Varying a Nanobody Against Filamentous Hemagglutinin

The nanobody covers a patch of strands and loops, edged by a helix, on filamentous hemagglutinin from Pseudomonadota. This surface mixes hydrophobic side chains, exposed backbone and positive charges. All structures and binding changes described here are computed predictions, not laboratory observations.

Target sequence, possibly one domain of the protein: MYPKLKDQLIQENLSNIAAQDSRLAAAVNGSGTKNPNFSIGQGTSSEANQLGKAWVGDGATKTSDGLGLISADGTRVYRPPTPKDSSFATTGVQANFETYNINPVTGQRVKVSNGHLNVAD

Starting nanobody: QLQLVESGGGLVQPGGSLRLSCEASGSTIIPVIMAWYRQAPGKQRELVAWILRDGTAIYADSVKGRFTISRDNAKNTVYLQMNSLRPEDTAIYYCAAETGGFSGRFDHWGKGTPVTVSS

The two are predicted to dock like this:
Amino acid sequence: MYPKLKDQLIQENLSNIAAQDSRLAAAVNGSGTKNPNFSIGQGTSSEANQLGKAWVGDGATKTSDGLGLISADGTRVYRPPTPKDSSFATTGVQANFETYNINPVTGQRVKVSNGHLNVAD
Amino acid sequence: QLQLVESGGGLVQPGGSLRLSCEASGSTIIPVIMAWYRQAPGKQRELVAWILRDGTAIYADSVKGRFTISRDNAKNTVYLQMNSLRPEDTAIYYCAAETGGFSGRFDHWGKGTPVTVSS
């Protein structure tokens, strides 16, 4: 019962996020694969922060390193622009739009996607 | 550094109630997930319940309907209300927190508070 209802709410939230910007849609559509690092496009630092706030939604708090944001349900993480050594880093600076699944038995969160936004100001 | 301190354990008769508390201090981080685990002598540590920052809660089948997990994010505290206690609930109860690290593991643990249910 709980997993089915929670999954519906998660999918509804992702659908609403995807409707806001094509780069957020790319982040949603690229999720659910093993080690799924992919590009979601390019933007400025200001755009990355605006998209990041939309990605994590209301009730977000800081990640444990103090630098990123994590959604209230723990399933979406935004990492702000930082230098990256990634095959998808066309500008050398990227922000990240990640999704996590939560194991309902153990409570462990597992990253399942990592959308890379290339940042150019 | 985030520290977890449990309280509220003790000796109680079968059918009784206890309320456990766990305060997270030493950091401004509000954990993504807070949980209660328990370990009886000679058994593996098992999940009792966990709760997200938004209040969504999950329970082990053995405690559903008898235990209620809740949290107060302003106080950075998680609670476990234990009703209709049974001798098989006897264990050391541990508080755990997942702070939003990228590993997704429970990365902070309390020292535990003992609960004994015996006539």
């Amino acid at each position: 019962m709980y997993p089915k209802l929670k999954d519906q709410l998660i999918q509804e939230n992702l659908s609403n996020i995807a409707a806001q910007d094509s780069r957020l849609a790319a982040a949603v559509n690229g999720s659910g694969t093993k080690n799924p690092n992919f590009s979601i496009g390019q933007g400025t630092s200001s755009e990355a922060n605006q998209l990041g706030k939309a990605w994590v939604g209301d009730g977000a708090t800081k990640t444990s390193d103090g630098l990123g944001l994590i959604s209230a349900d723990g399933t979406r993480v935004y990492r702000p622009p930082t230098p990256k050594d990634s095959s998808f880093a066309t500008t050398g600076v990227q922000a990240n739009f990640e999704t996590y699944n939560i194991n309902p038995v153990t409570g462990q969160r597992v990253k399942v996607s990592n959308g890379h936004l290339n940042v150019a100001d | 550094q985030l520290q977890l301190v449990e309280s509220g354990g003790g000796l109680v008769q079968p059918g009784g109630s206890l309320r456990l508390s766990c305060e997270a201090s030493g950091s401004t981080i509000i954990p993504v997930i807070m949980a209660w685990y328990r370990q009886a002598p000679g058994k593996q540590r098992e999940l009792v319940a966990w709760i997200l920052r938004d209040g969504t809660a999950i329970y082990a089948d053995s405690v559903k309907g008898r235990f209620t997990i809740s949290r107060d994010n302003a106080k950075n505290t998680v609670y476990l209300q234990m009703n209709s206690l049974r001798p098989e609930d006897t264990a050391i109860y541990y508080c755990a927190a997942e702070t939003g690290g990228f590993s997704g593991r429970f990365d902070h643990w309390g020292k535990g508070t003992p609960v004994t249910v015996s006539s």

Numbering runs sequentially along each chain, without an antibody scheme. Every mutation is made in the binder, on the best design so far, called the current lead.

The first design, I58->L, alters a CDR2 residue that rests against target Y2. The predicted effect on binding is strongly negative. No reliable bound arrangement emerges, and the contacts do not explain why so conservative a change costs so much.

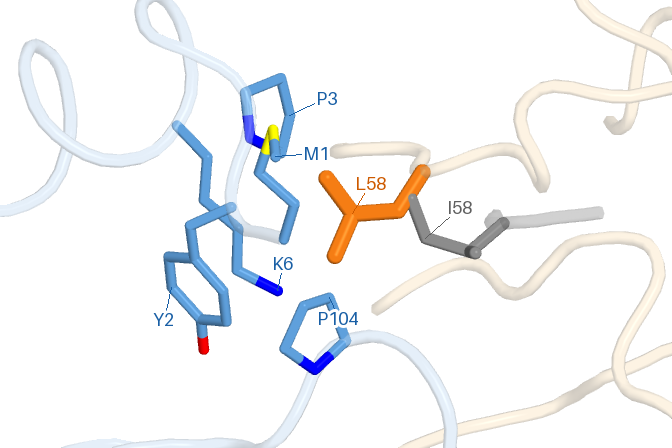
I58->L is shown near target Y2, P3 and P104, with the old side chain gray, the new one orange and target residues blue. Here and below, any dashes link polar atoms that lie close in one sampled model; a bond that most other predictions lack is treated as absent in the text.

In CDR3, G104->E replaces a glycine whose backbone hydrogen-bonds to that of target R109. Should it be adopted, the target is expected to be held far more weakly. The model cannot place the binder confidently; the backbone pairing may need glycine's small size or flexibility.

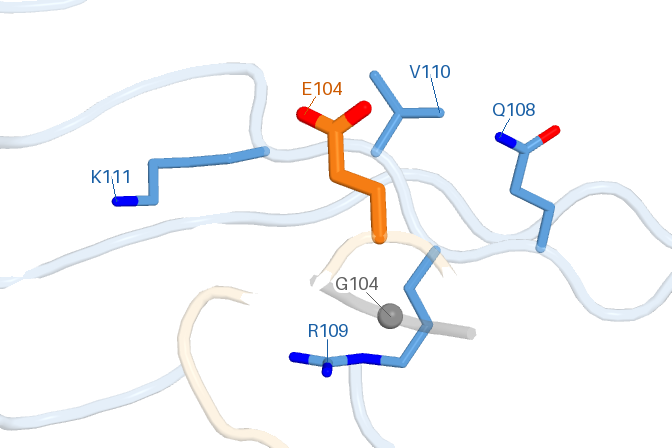
G104->E is shown beside target Q108, R109 and K111.

T56->Y/G100->E/G104->Y changes a threonine touching target Y2 and K6, and glycines bonded to the backbone of target S64 and R109. Binding-wise, this variant is predicted to be severely impaired. Its placement is uncertain. Losing the glycines is a plausible cause, but no single mutation can be blamed.

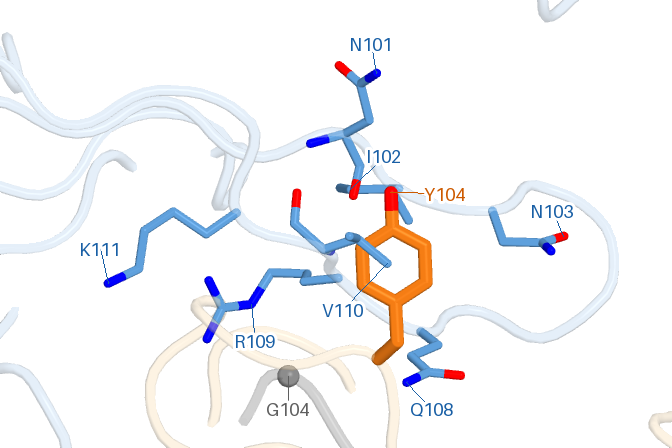
G104->Y is overlaid on the lead's pose near target I102, Q108 and R109.

I33->T shortens a CDR1 side chain lying against target R109. The computed verdict is a probable loss in affinity. No dependable complex results, but the smaller, polar threonine presumably covers the arginine's hydrocarbon stem less well.

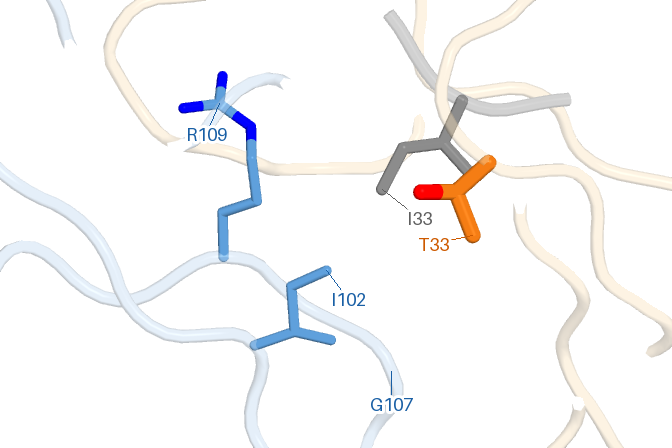
I33->T is shown with target I102, G107 and R109.

T56->D/G101->D/F102->Y alters the threonine beside target Y2 and K6, a glycine bonded to target S64 and R109, and a ring contacting target T63, D65 and R79. The modelled effect on binding is sharply negative. With no trustworthy structure the cause stays unresolved, though adding acids near a basic surface evidently guarantees nothing.

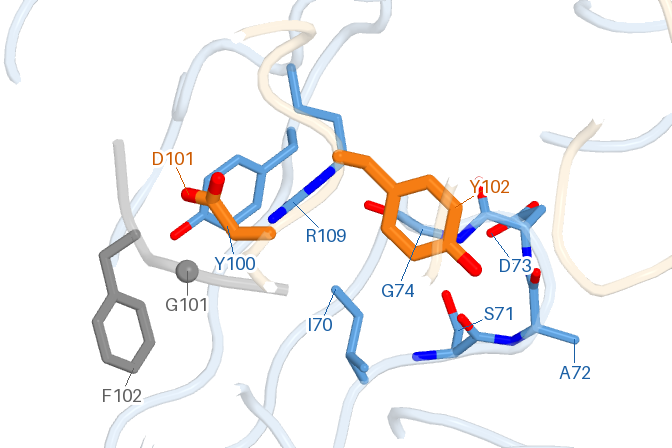
G101->D/F102->Y is overlaid on the lead's pose near target I70, Y100 and R109.

F106->M exchanges a CDR3 ring that sits on target G107. With it, the target is predicted to be held much more weakly. The binder finds no clear position. Perhaps a flat ring covers the glycine, or braces CDR3, better than a flexible chain.

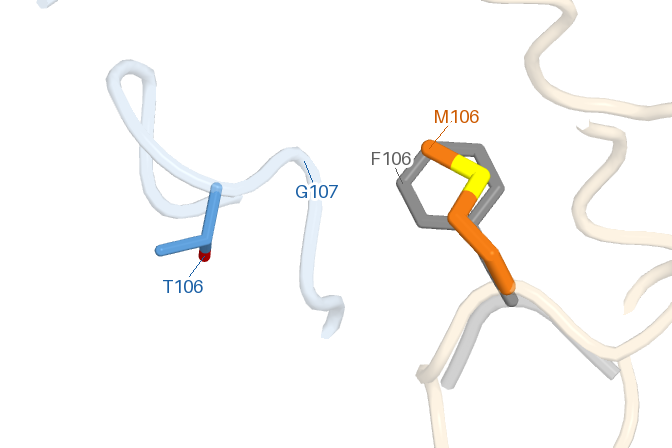
F106->M is shown beside target T106 and G107.

R53->V replaces a CDR2 arginine that hydrogen-bonds to target T61 and the backbone of I70 and S71. In predicted binding, the variant is improved, and it becomes the current lead. Valine nestles against target T61 and A72, suggesting that compact packing suits this spot better than long polar contacts. Binder I30 and D54 gain contacts with target T61 and A72 respectively, and the backbone bond to target S64 passes from binder G100 to T99. Binder G101 releases target R109, and binder F102 leaves target D65.

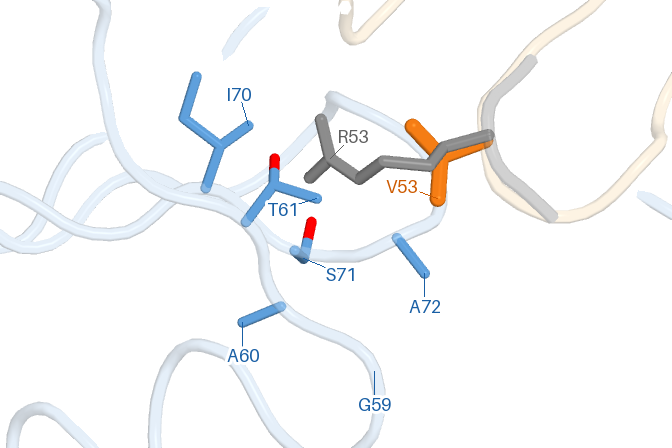
R53->V is shown among target T61, I70, S71 and A72.

T99->V swaps hydroxyl for methyl on the residue now bonded to target S64. The prediction reads as a probable large loss in affinity. No convincing complex forms. Because that bond uses backbone atoms, the contacts offer no direct explanation.

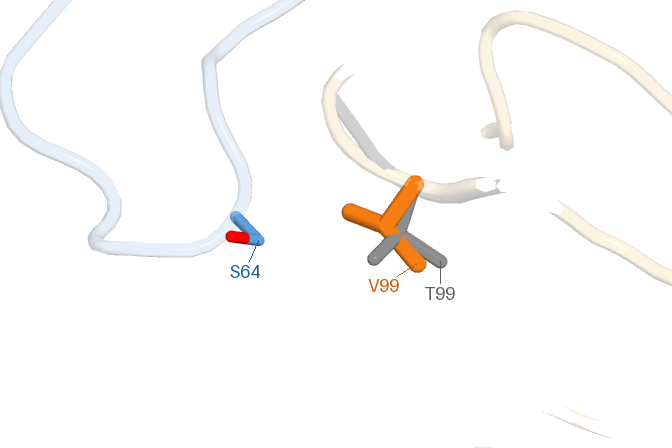
T99->V is overlaid on the lead's pose beside target S64.

L52->W enlarges a CDR2 residue touching target Y2 and D73. Its computed effect on binding is strongly negative. The binding geometry becomes uncertain, possibly because the indole is too bulky for the space leucine fills.

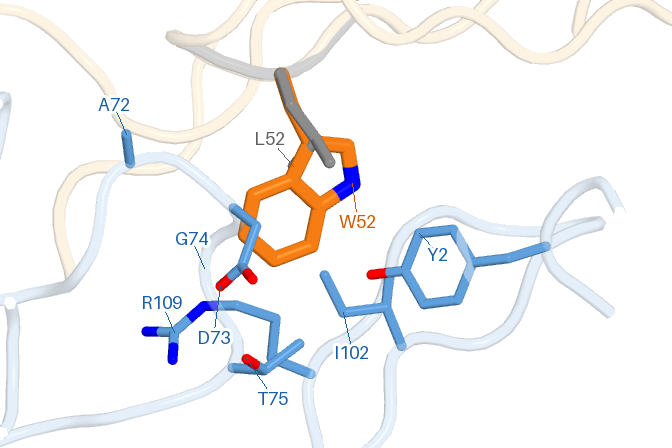
L52->W is overlaid on the lead's pose near target Y2, D73 and I102.

G104->E returns, now alongside V53, with the glycine still paired to target R109. Should it be adopted here, the modelled hold on the target weakens. Again there is no reliable placement, consistent with a need for glycine that nearby positive charge cannot offset.

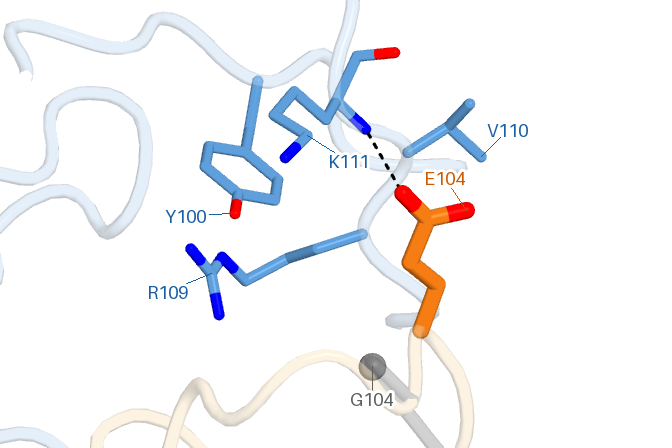
G104->E is shown with target Y100, R109 and K111.

T56->S/I58->Y/T99->V changes residues that now contact target K6, P3 and S64 respectively. Binding-wise, the variant is predicted to be greatly improved, and all three mutations enter the current lead. Binder S56 keeps the hydrogen bond to target K6, while Y58 lies against target P104 and V105. Binder V99 only grazes target K62 and S64, and G100 regains its backbone bond to target S64. No mutation can take sole credit. Since T99->V was unfavorable alone, its effect appears to depend on the accompanying changes.

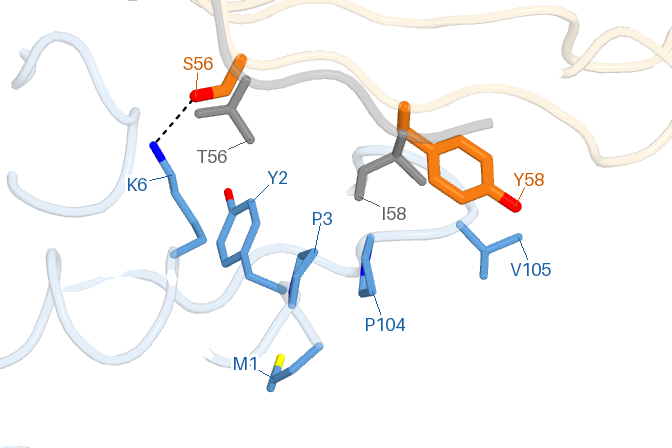
T56->S/I58->Y is shown near target P3, K6, P104 and V105.

I33->M puts a longer, unbranched chain where isoleucine meets target G107 and R109. The model's reading is a probable gain in affinity, and this design becomes the current lead. Methionine keeps both contacts and also reaches target I102. Taken with the threonine result, this suggests that the position rewards hydrophobic reach.

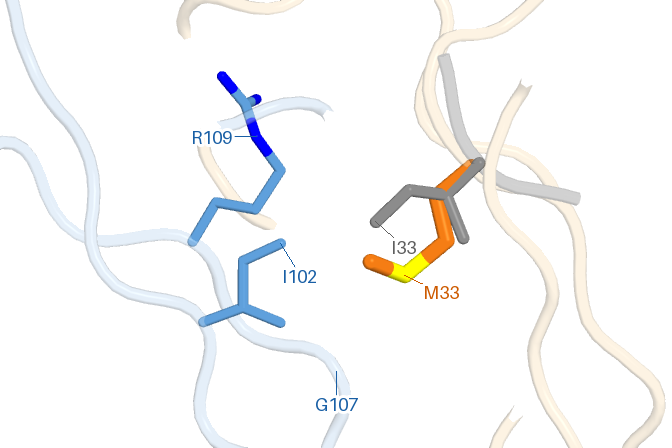
I33->M is shown with target I102, G107 and R109.

E98->W replaces a CDR3 glutamate that leans on target R109 and forms a salt bridge with it. The expected effect on binding is heavily negative. No credible pose remains, probably because the charge pairing is lost, the ring crowds the site, or both.

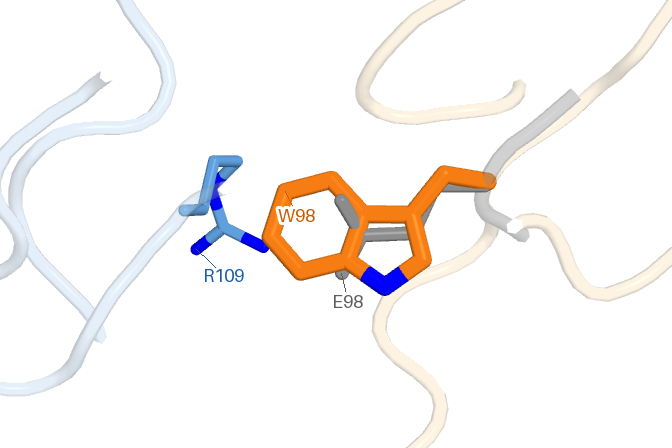
E98->W is overlaid on the lead's pose beside target R109.

I30->L moves the branch of a CDR1 side chain touching target T61. With this mutation, the target is predicted to be held about equally tightly, so the lead stands. L30 hydrogen-bonds to target T61 through its backbone, while binder E98 loses its packing against target R109. These shifts may roughly cancel.

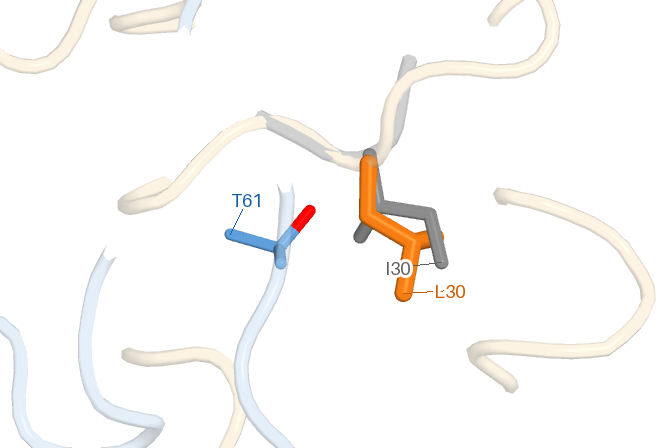
I30->L is shown beside target T61.

F102->M replaces the ring resting on target T63 and R79. In computed binding, the variant is essentially unchanged, and the lead keeps phenylalanine. Methionine touches the same residues, so nonpolar bulk seems to matter more here than aromaticity.

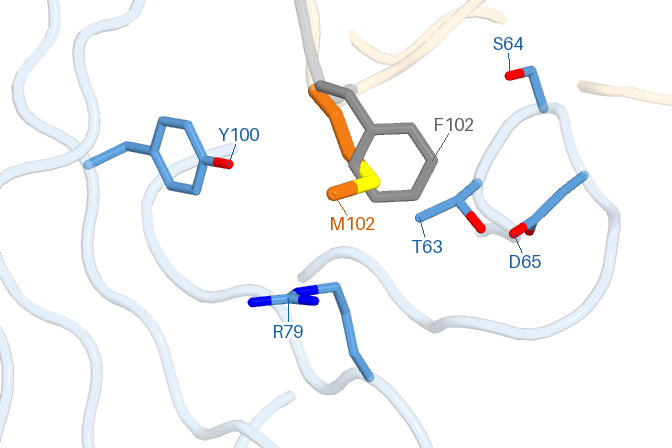
F102->M is shown near target T63, D65 and R79.

Y58->I restores the starting residue in place of the tyrosine on target P104 and V105. The prediction is probably no real difference in affinity, and tyrosine stays. Isoleucine contacts target M1 and Y2 instead, and binder L47 loses touch with target T106. Tyrosine thus appears dispensable in this background, which cautions against crediting it with the earlier gain.

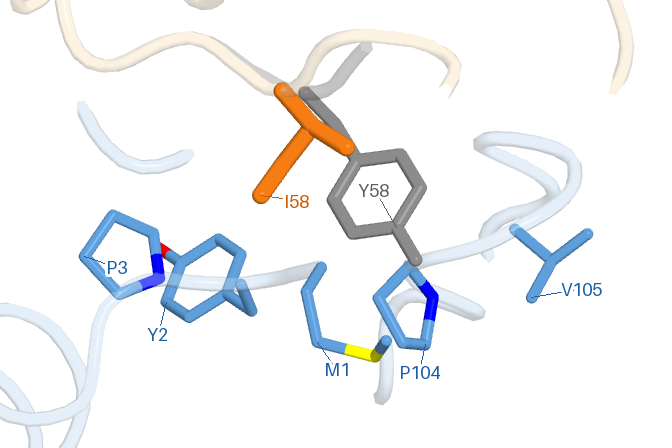
Y58->I is shown with target M1, Y2, P104 and V105.

The best design overall carries I33->M/R53->V/T56->S/I58->Y/T99->V. It has a confidently modelled interface and is predicted to bind far better than the start.

Its sequence is: QLQLVESGGGLVQPGGSLRLSCEASGSTIIPVMMAWYRQAPGKQRELVAWILVDGSAYYADSVKGRFTISRDNAKNTVYLQMNSLRPEDTAIYYCAAEVGGFSGRFDHWGKGTPVTVSS

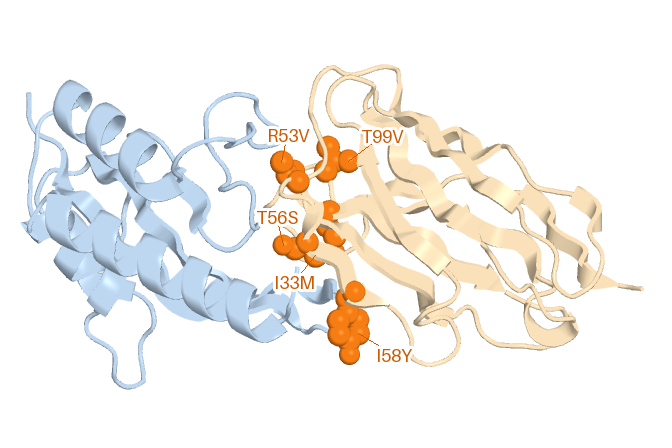
The whole final complex is shown with the target pale blue, the binder pale orange and side chains that differ from the start as orange spheres.

The predictions favor a binder that surrounds target R109, with an acid at position 98, hydrophobic packing from V32 and a long M33, and backbone hydrogen bonds from G101 and G104. Binder W50 and L52 join M33 on target I102, binder D54 pairs with target K6, and binder G100 bonds to target S64. Compact valine is preferred to arginine at 53, and serine at 56 with valine at 99 is supported only in combination.

There is latitude for isoleucine or leucine at binder position 30, phenylalanine or methionine at 102, and tyrosine or isoleucine at 58, although leucine there fares badly in the starting background. The predictions argue against replacing G104, putting tryptophan at 52 or 98, shortening 33 to threonine, or trading F106 for methionine.